Designing a minibinder against head decoration protein

The target is head decoration protein: MSTLAGTSTDAYTPRELFAGDAPVLTNAYTFAAAQTLAINSIVAFNTSGELVEWVPGAADSTATAVGITCEAVDTTSGAAVNPIYEGGYFNTDALNWPDGTTAAQKQAAFVGTAIHHRTLGYSG

The starting design is a minibinder of 91 residues: QSAPRFYAERIREGKDNLPYLLLAILREVVRSRDSERRKEYIRLAREVFDRLSEEQKREAWEVAKKDGGAQYGLDVETFEEFLRRVREILQ

Computed backbone of the complex, before any changes:
Amino acid sequence: MSTLAGTSTDAYTPRELFAGDAPVLTNAYTFAAAQTLAINSIVAFNTSGELVEWVPGAADSTATAVGITCEAVDTTSGAAVNPIYEGGYFNTDALNWPDGTTAAQKQAAFVGTAIHHRTLGYSG
Amino acid sequence: QSAPRFYAERIREGKDNLPYLLLAILREVVRSRDSERRKEYIRLAREVFDRLSEEQKREAWEVAKKDGGAQYGLDVETFEEFLRRVREILQ
Repeated sequence: MSTLAGTSTDAYTPRELFAGDAPVLTNAYTFAAAQTLAINSIVAFNTSGELVEWVPGAADSTATAVGITCEAVDTTSGAAVNPIYEGGYFNTDALNWPDGTTAAQKQAAFVGTAIHHRTLGYSG
Repeated sequence: QSAPRFYAERIREGKDNLPYLLLAILREVVRSRDSERRKEYIRLAREVFDRLSEEQKREAWEVAKKDGGAQYGLDVETFEEFLRRVREILQ
């Protein structure tokens, strides 16, 4: 048995966040009030330029995914600045997609951004 | 998505801005596909809504308008439409 600490990475894991060696870009932006988001959640700008959770299929700017939360976000005490990934190559299955997001919606998410993603295959 | 118990504890503690807490719970209702979890979120949202003054209900509407009503499942064109939709979600 070779070293076990961190060396299990030679096997596929379904929760690996990154899907490649591409550089990761992060930045910090104001999140709107009333947001309770888990880590790796999908975010979009509202019409005031603050981040909210992405809403696939919405008729406004919140339908346009622009980032992924680097950590949990809680703005129930008011708007606050939090980090996001705004670029990189991510594992689709590690992202915290809203329930009911279709494969087509995931594929179309982040179009026009520096964020790319794909599934990491697994034996099923 | 935060579990219903998380919101139940926040309601009991009484330290949050109630309009913001209402909206956060309404987003959980919209996101939930599981009927039992959705029922729990609805119950919690109703508890918060019933505590809101008229002014706080207007504050919730203004925040929802700023954030985009879609994430909350709300019609935000007017305050009356906002209230009608919130009450519809809460049954």

The site consists mostly of target loops, including Ala32 to Thr36, Asp74 to Gly78 and Pro98 to Thr101, along with the strand residues Asn46, Glu50, Val52 and Glu53. All structures and outcomes here are computer predictions, and none has been measured.

Each trial alters the working design, the best so far, which at first is the starting sequence. Below, residues belong to the binder unless marked as the target's.

Trial 1. Problem: Arg31 forms a salt bridge with target Glu53, Ser32 grazes target Asp99, and Asp67 hydrogen-bonds to target Asn46 while resting against target Val52. What follows from Arg31Asn, Ser32Thr and Asp67Ser together? Solution: The variant is predicted to bind more weakly. Asn31 makes only a hydrogen bond to target Glu53, Thr32 has no lasting contact, and Ser67 bonds to target Asn46 through its backbone. The lost salt bridge and packing may both contribute.

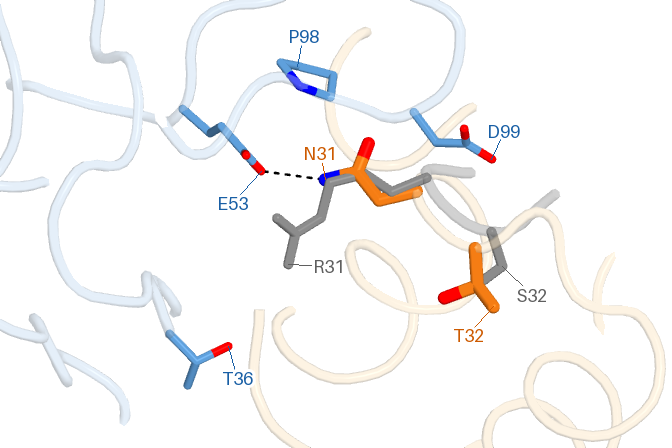
Arg31Asn and Ser32Thr near target Glu53 and Asp99, with old side chains gray, new ones orange and target residues blue. Only one of the repeated predictions is pictured each time, with dashes for its possible hydrogen bonds; only those that persist from model to model count as bonds in the text.

Trial 2. Problem: What does Asp67Phe do, placing an aromatic ring where the aspartate meets target Asn46 and Val52? Solution: The modelled interface deteriorates sharply, and no reliable bound arrangement emerges. Phenylalanine cannot make the side-chain hydrogen bond and is probably too bulky here.

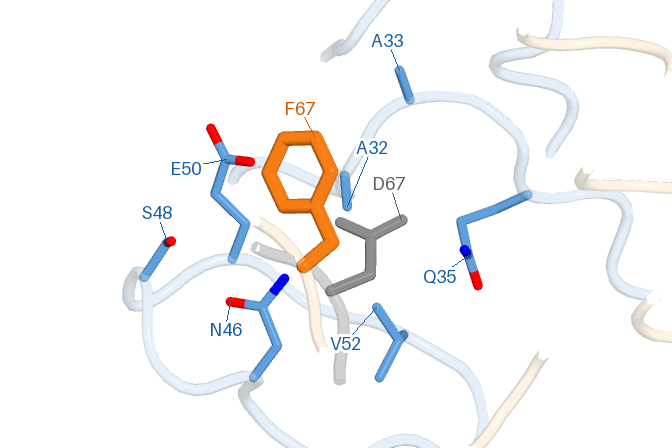
Asp67Phe among target Ala33, Gln35, Asn46 and Val52.

Trial 3. Problem: Glu28 and Gly68 lightly touch target Thr36 and Asp60, respectively, while Lys66 contacts target Asn46, Ser48 and Glu50. How do Glu28Val, Lys66Arg and Gly68Tyr fare? Solution: They come out far behind in the prediction, with the binder's placement uncertain. Replacing a flexible loop glycine with tyrosine could cause strain or crowding, but no single substitution can be blamed.

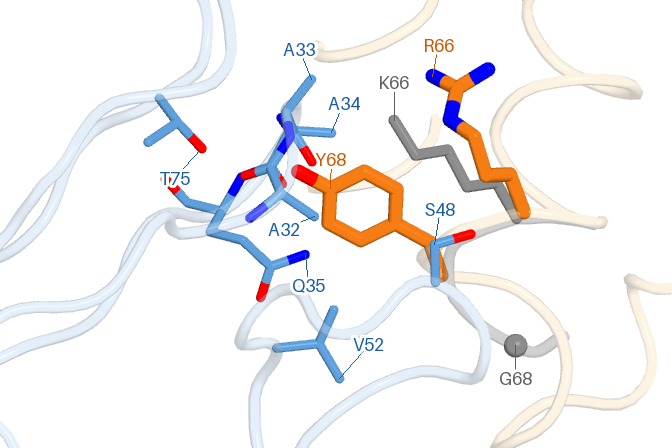
Gly68Tyr and Lys66Arg, overlaid on the working design's pose, near target Ala33, Gln35, Ser48 and Val52.

Trial 4. Problem: Lys66 forms a salt bridge with target Glu50, lies against target Ser48 and bonds through its backbone to target Asn46. What is the effect of Lys66Gln? Solution: It is predicted to weaken binding. Gln66 keeps the backbone bond and the packing, and adds a hydrogen bond to target Ser48. That apparently does not repay the loss of the charge pair.

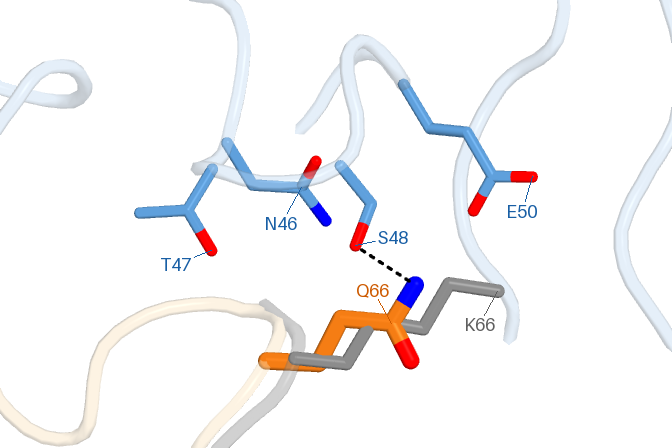
Lys66Gln beside target Asn46, Ser48 and Glu50.

Trial 5. Problem: Ala24, in the second helix, just brushes target Ala34, Thr36 and Thr76. What happens when Ala24Ser adds a hydroxyl? Solution: The variant comes out behind in the prediction, although Ser24 hydrogen-bonds to the backbone of target Ala34. A hydroxyl must shed water to enter an interface, which may cost more than this bond returns.

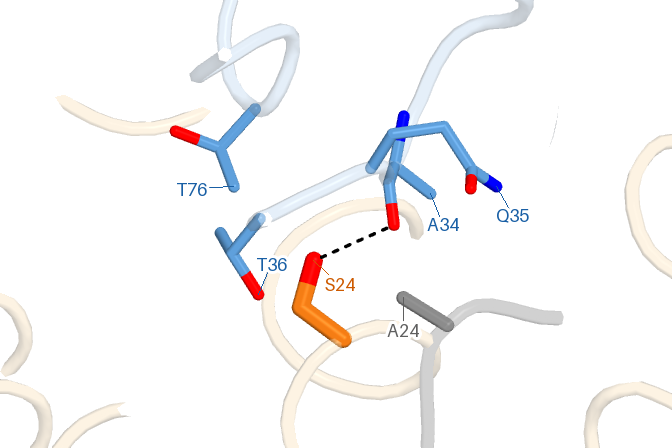
Ala24Ser facing target Ala34, Thr36 and Thr76.

Trial 6. Problem: The loop residue Tyr72 hydrogen-bonds to target Gln35. How does Tyr72Glu compare? Solution: Predicted binding is much weaker, and the complex has no dependable geometry. Glutamate may fail to reach the same partner, and it adds negative charge near an already acidic site.

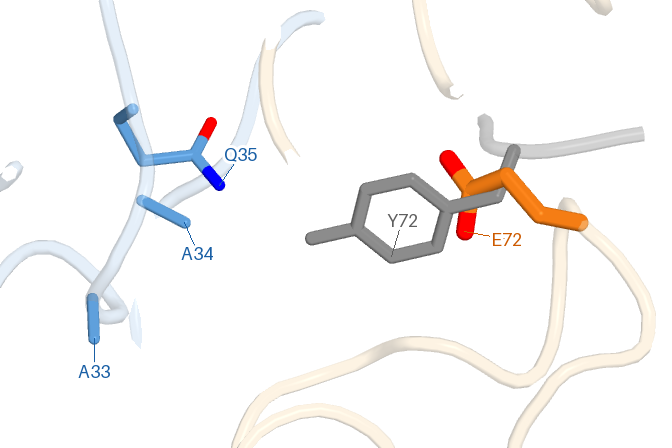
Tyr72Glu with target Ala33, Ala34 and Gln35.

Trial 7. Problem: Ala24 makes only faint contact with target Ala34, Thr36 and Thr76. What if Ala24Phe supplies a large nonpolar surface? Solution: The variant falls far behind in the prediction and cannot be placed with confidence. The ring probably lacks room. Together with the serine result, this suggests a position suited to something both small and nonpolar.

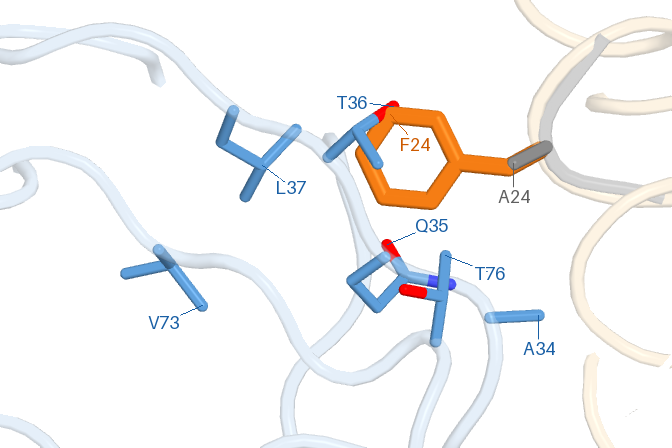
Ala24Phe, superimposed on the working design's pose, among target Ala34, Thr36, Val73 and Thr76.

Trial 8. Problem: Asp67Glu keeps the charge next to target Asn46 and Val52 but lengthens the side chain by one carbon. What results? Solution: The design is predicted to bind far more weakly, with no trustworthy contacts to inspect. Since the charge is unchanged, side-chain length is the likely difficulty.

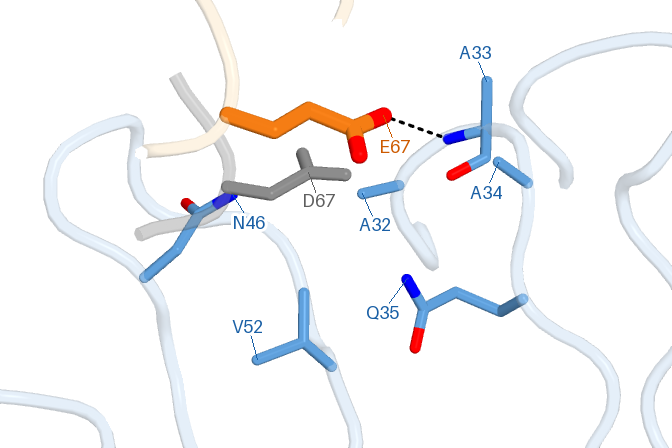
Asp67Glu near target Ala33, Asn46 and Val52.

Trial 9. Problem: Phe6, Glu28 and Ser32 skim target Asp74, Thr36 and Asp99, respectively. Where do Phe6Arg, Glu28Ile and Ser32Ala leave the design? Solution: Predicted binding is about the same, and the substitutions are not kept. Arg6 hardly reaches target Asp74, while Ile28 and Ala32 make no persistent contact. Asn17 gains a bond between its backbone and that of target Thr76, perhaps offsetting the bond that Gln71 loses to target Gln35.

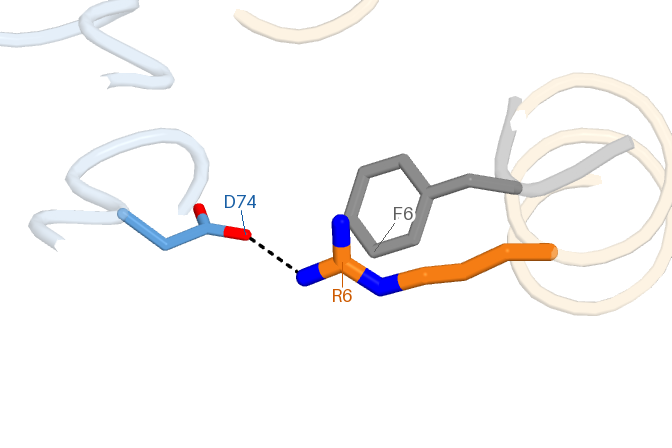
Phe6Arg beside target Asp74.

Trial 10. Problem: Asp67Leu puts a similarly branched but nonpolar side chain where the aspartate touches target Asn46 and Val52. How does the interface respond? Solution: The modelled interface deteriorates badly, leaving the binding geometry unresolved. Leucine might suit a neighbouring valine, but its side chain cannot hydrogen-bond, so polarity seems to matter as well as length.

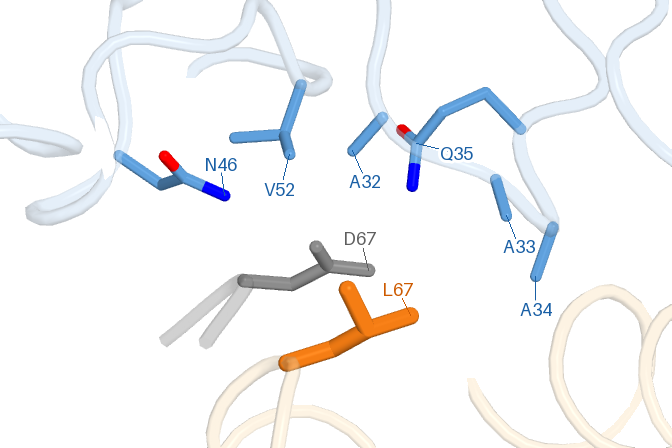
Asp67Leu with target Gln35, Asn46 and Val52.

Trial 11. Problem: Tyrosine offers both a ring and a hydroxyl. What does Asp67Tyr make of the contacts with target Asn46 and Val52? Solution: It is predicted to weaken binding greatly, and no convincing complex forms in the model. The hydroxyl probably sits too far out, on too large a group, to stand in for aspartate.

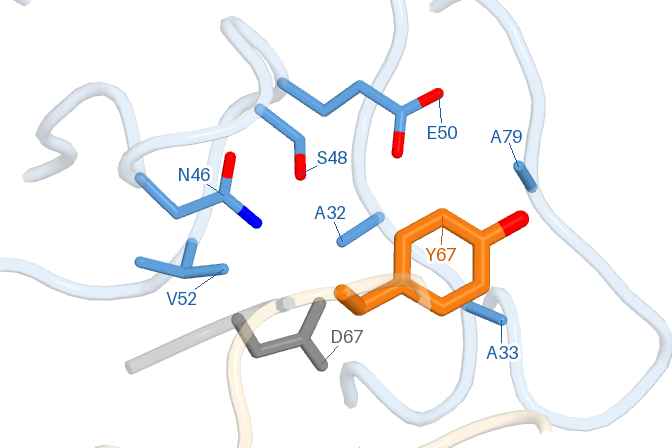
Asp67Tyr among target Asn46, Ser48, Glu50 and Val52.

Trial 12. Problem: Val63 and Thr78 have no regular contact with the target. What happens when Val63Ile and Thr78Ser accompany Asp67Leu, beside target Asn46 and Val52? Solution: The combination comes out far behind in the prediction, without a settled pose. Asp67Leu does this alone, so it is probably explanation enough.

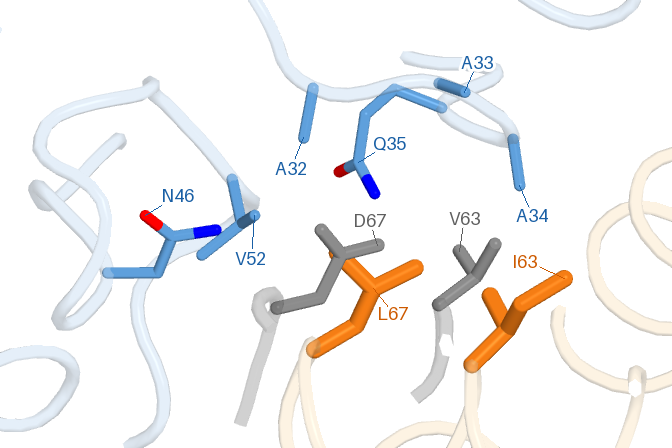
Asp67Leu and Val63Ile with target Ala33, Asn46 and Val52.

Trial 13. Problem: Ala45 and Asp75 lack stable target contacts, whereas Asp67 meets target Asn46 and Val52. How do Ala45Leu, Asp67Gln and Asp75Ala perform? Solution: Much weaker binding is predicted, and the docking is unreliable. Glutamine may be too long, as glutamate appears to be, though the other substitutions could also disturb the binder's fold.

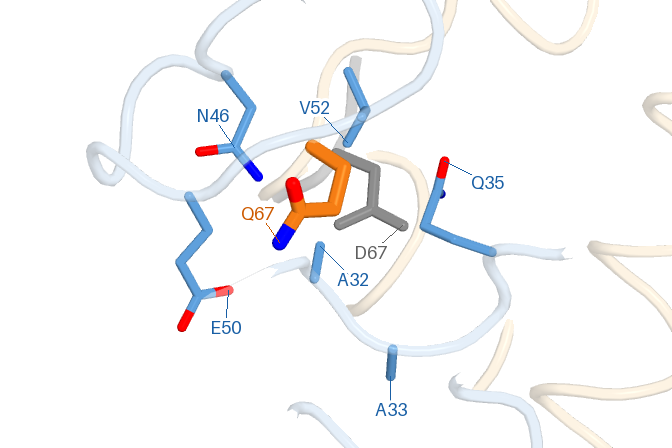
Asp67Gln, laid over the working design's pose, near target Gln35, Asn46 and Val52.

Trial 14. Problem: Tyr20 lies across target Ala33, Ala34 and Thr76 to Gly78, Glu28 grazes target Thr36, and Asp67 contacts target Asn46 and Val52. What comes of Tyr20Asn, Glu28Arg and Asp67Asn? Solution: This variant is predicted to bind far more tightly and becomes the working design. Asn20 nestles against target Ala34 and Thr76, hydrogen-bonding to the latter's backbone. Arg28 forms a salt bridge with target Glu53. Asn67 stays against target Val52 and bonds to the backbone of target Ala33. Elsewhere, Arg31 gains bonds to target Asn96 and Trp97, Ala70 meets target Val55, and Gln71 loses its bond to target Gln35. The charge reversal and the short amides bonding to exposed backbone plausibly help, but this trial cannot divide the credit.

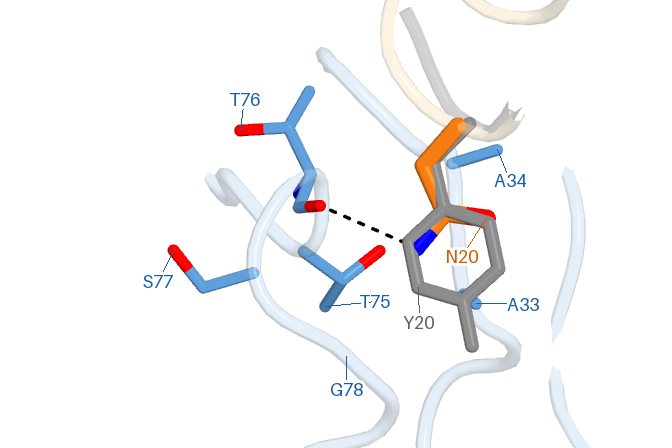
Tyr20Asn beside target Ala33, Ala34 and Thr75 to Gly78.

Trial 15. Problem: Arg10, in the first helix, has a salt bridge to target Asp74 and a hydrogen bond to target Thr76. What does Arg10Lys change? Solution: The modelled interface improves, and the substitution joins the working design. Lys10 keeps the salt bridge and now rests against target Thr76. Phe6 and Arg33 gain packing with target Thr36 and Gly100, respectively, while the recent contacts with target Asn96 (from Arg31) and Val55 (from Ala70) disappear. The slimmer lysine may let the binder settle differently, though the contacts give no clear explanation.

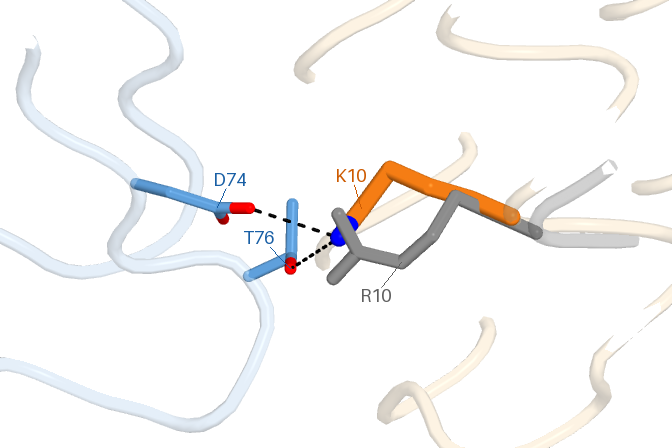
Arg10Lys with target Asp74 and Thr76.

Trial 16. Problem: Leu21, in the second helix, only just reaches target Thr76. How does Leu21Phe fare? Solution: It comes out far behind in the prediction. Phe21 does press against target Thr76, and nearby residues gain contacts. However, Lys10 loses its salt bridge to target Asp74, Phe6 leaves target Thr36, and Arg27 trades a bond to the backbone of target Trp54 for one to that of target Thr36. The ring seems to shift the binder away from more valuable interactions.

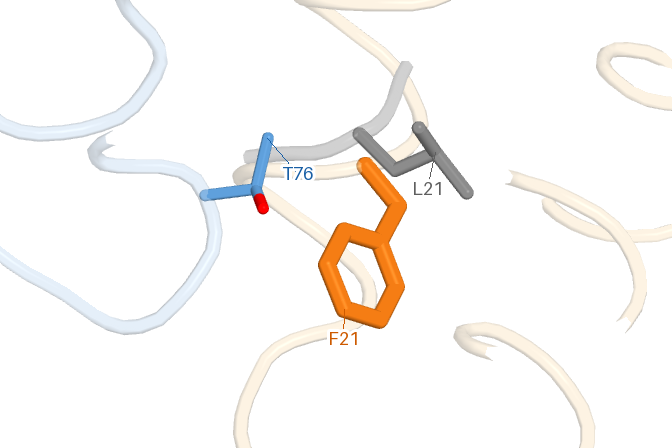
Leu21Phe next to target Thr76.

Trial 17. Problem: Leu21 brushes target Thr76, Arg31 bonds to the backbone of target Asp99, and Ala70 skirts target Val55, Ala58 and Thr62. What do Leu21Arg, Arg31Tyr and Ala70Val bring? Solution: Together they are predicted to weaken binding severely. Arg21 hydrogen-bonds to target Thr76, but Tyr31 and Val70 make only glancing contact. Phe6 gains packing, while Tyr7 loses its bond to target Thr36 and Gln71 lets go of target Val52 and Glu53. A larger residue at position 21 may again displace the binder, although losing Arg31 could matter as much.

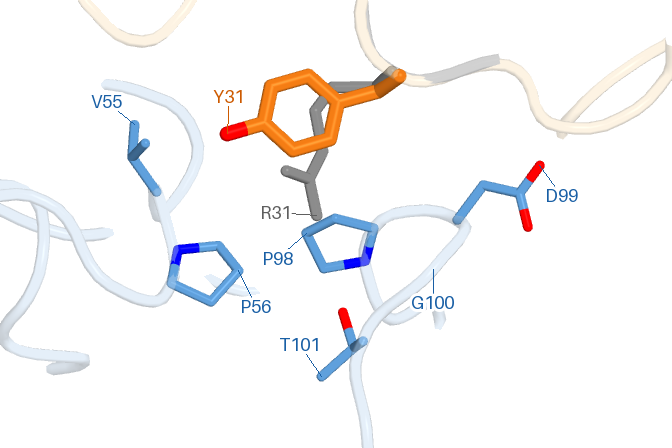
Arg31Tyr near target Val55, Pro98 and Asp99.

Trial 18. Problem: Arg28 forms a salt bridge with target Glu53. What is the result of Arg28Tyr? Solution: The modelled interface deteriorates steeply. Tyr28 bonds instead to the backbone of target Thr36. Despite some gains elsewhere, Phe6, Arg27 and Arg33 lose interactions with target Thr36, Trp54 and Asp99, respectively. This single substitution suggests that the charge pair helps hold the working design in position.

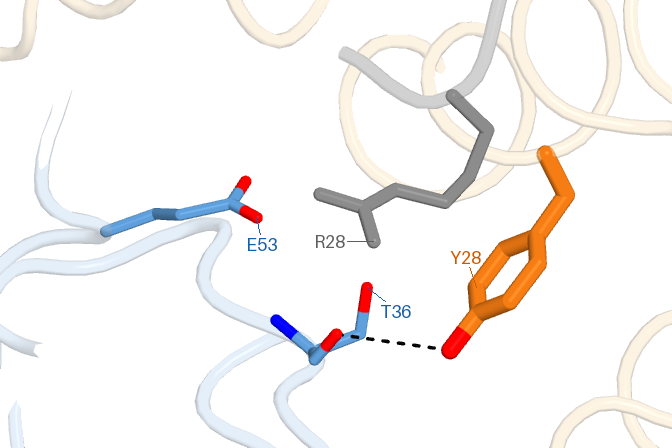
Arg28Tyr with target Thr36 and Glu53.

The best design overall comes from trial 15. It carries Arg10Lys, Tyr20Asn, Glu28Arg and Asp67Asn, has a confidently modelled interface, and is predicted to bind far more tightly than the starting design.

Its sequence is: QSAPRFYAEKIREGKDNLPNLLLAILRRVVRSRDSERRKEYIRLAREVFDRLSEEQKREAWEVAKKNGGAQYGLDVETFEEFLRRVREILQ

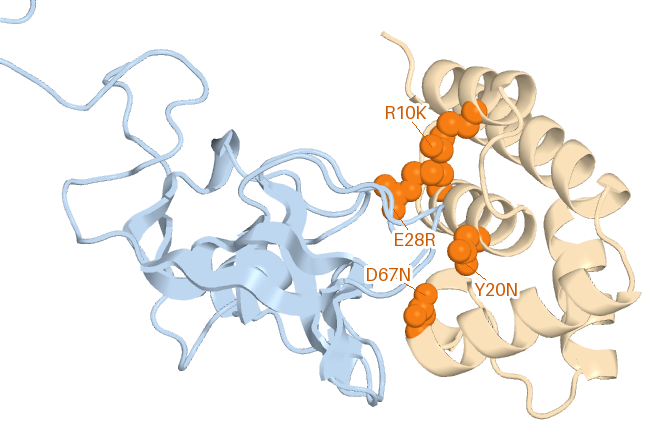
The whole final complex, with the target pale blue, the binder pale orange and the side chains that differ from the start as orange spheres.

Against this target, the predictions favor positive side chains opposite the acidic residues: Lys10 at target Asp74, Arg27 and Arg28 at target Glu53, and Lys66 at target Glu50. Single substitutions support the charges at positions 28 and 66, and lysine over arginine at position 10. Arg31 and Arg33 add hydrogen bonds to target Asp99.

They also favor short polar side chains where the target exposes its backbone, with Asn20 at target Thr76 and Asn67 at target Ala33, although neither is tested alone. Phe6, Tyr7 and the small Ala24 gather around target Thr36, and Gln71 covers target Val52 and Val55.

The predictions disfavor long, aromatic or nonpolar residues at position 67, a hydroxyl or a ring at position 24, extra bulk at position 21, and glutamate in place of Tyr72. An added local contact tends not to pay when it costs a salt bridge, so the favored binder keeps its charge pairs intact and uses compact side chains where it lies closest to the target's loops.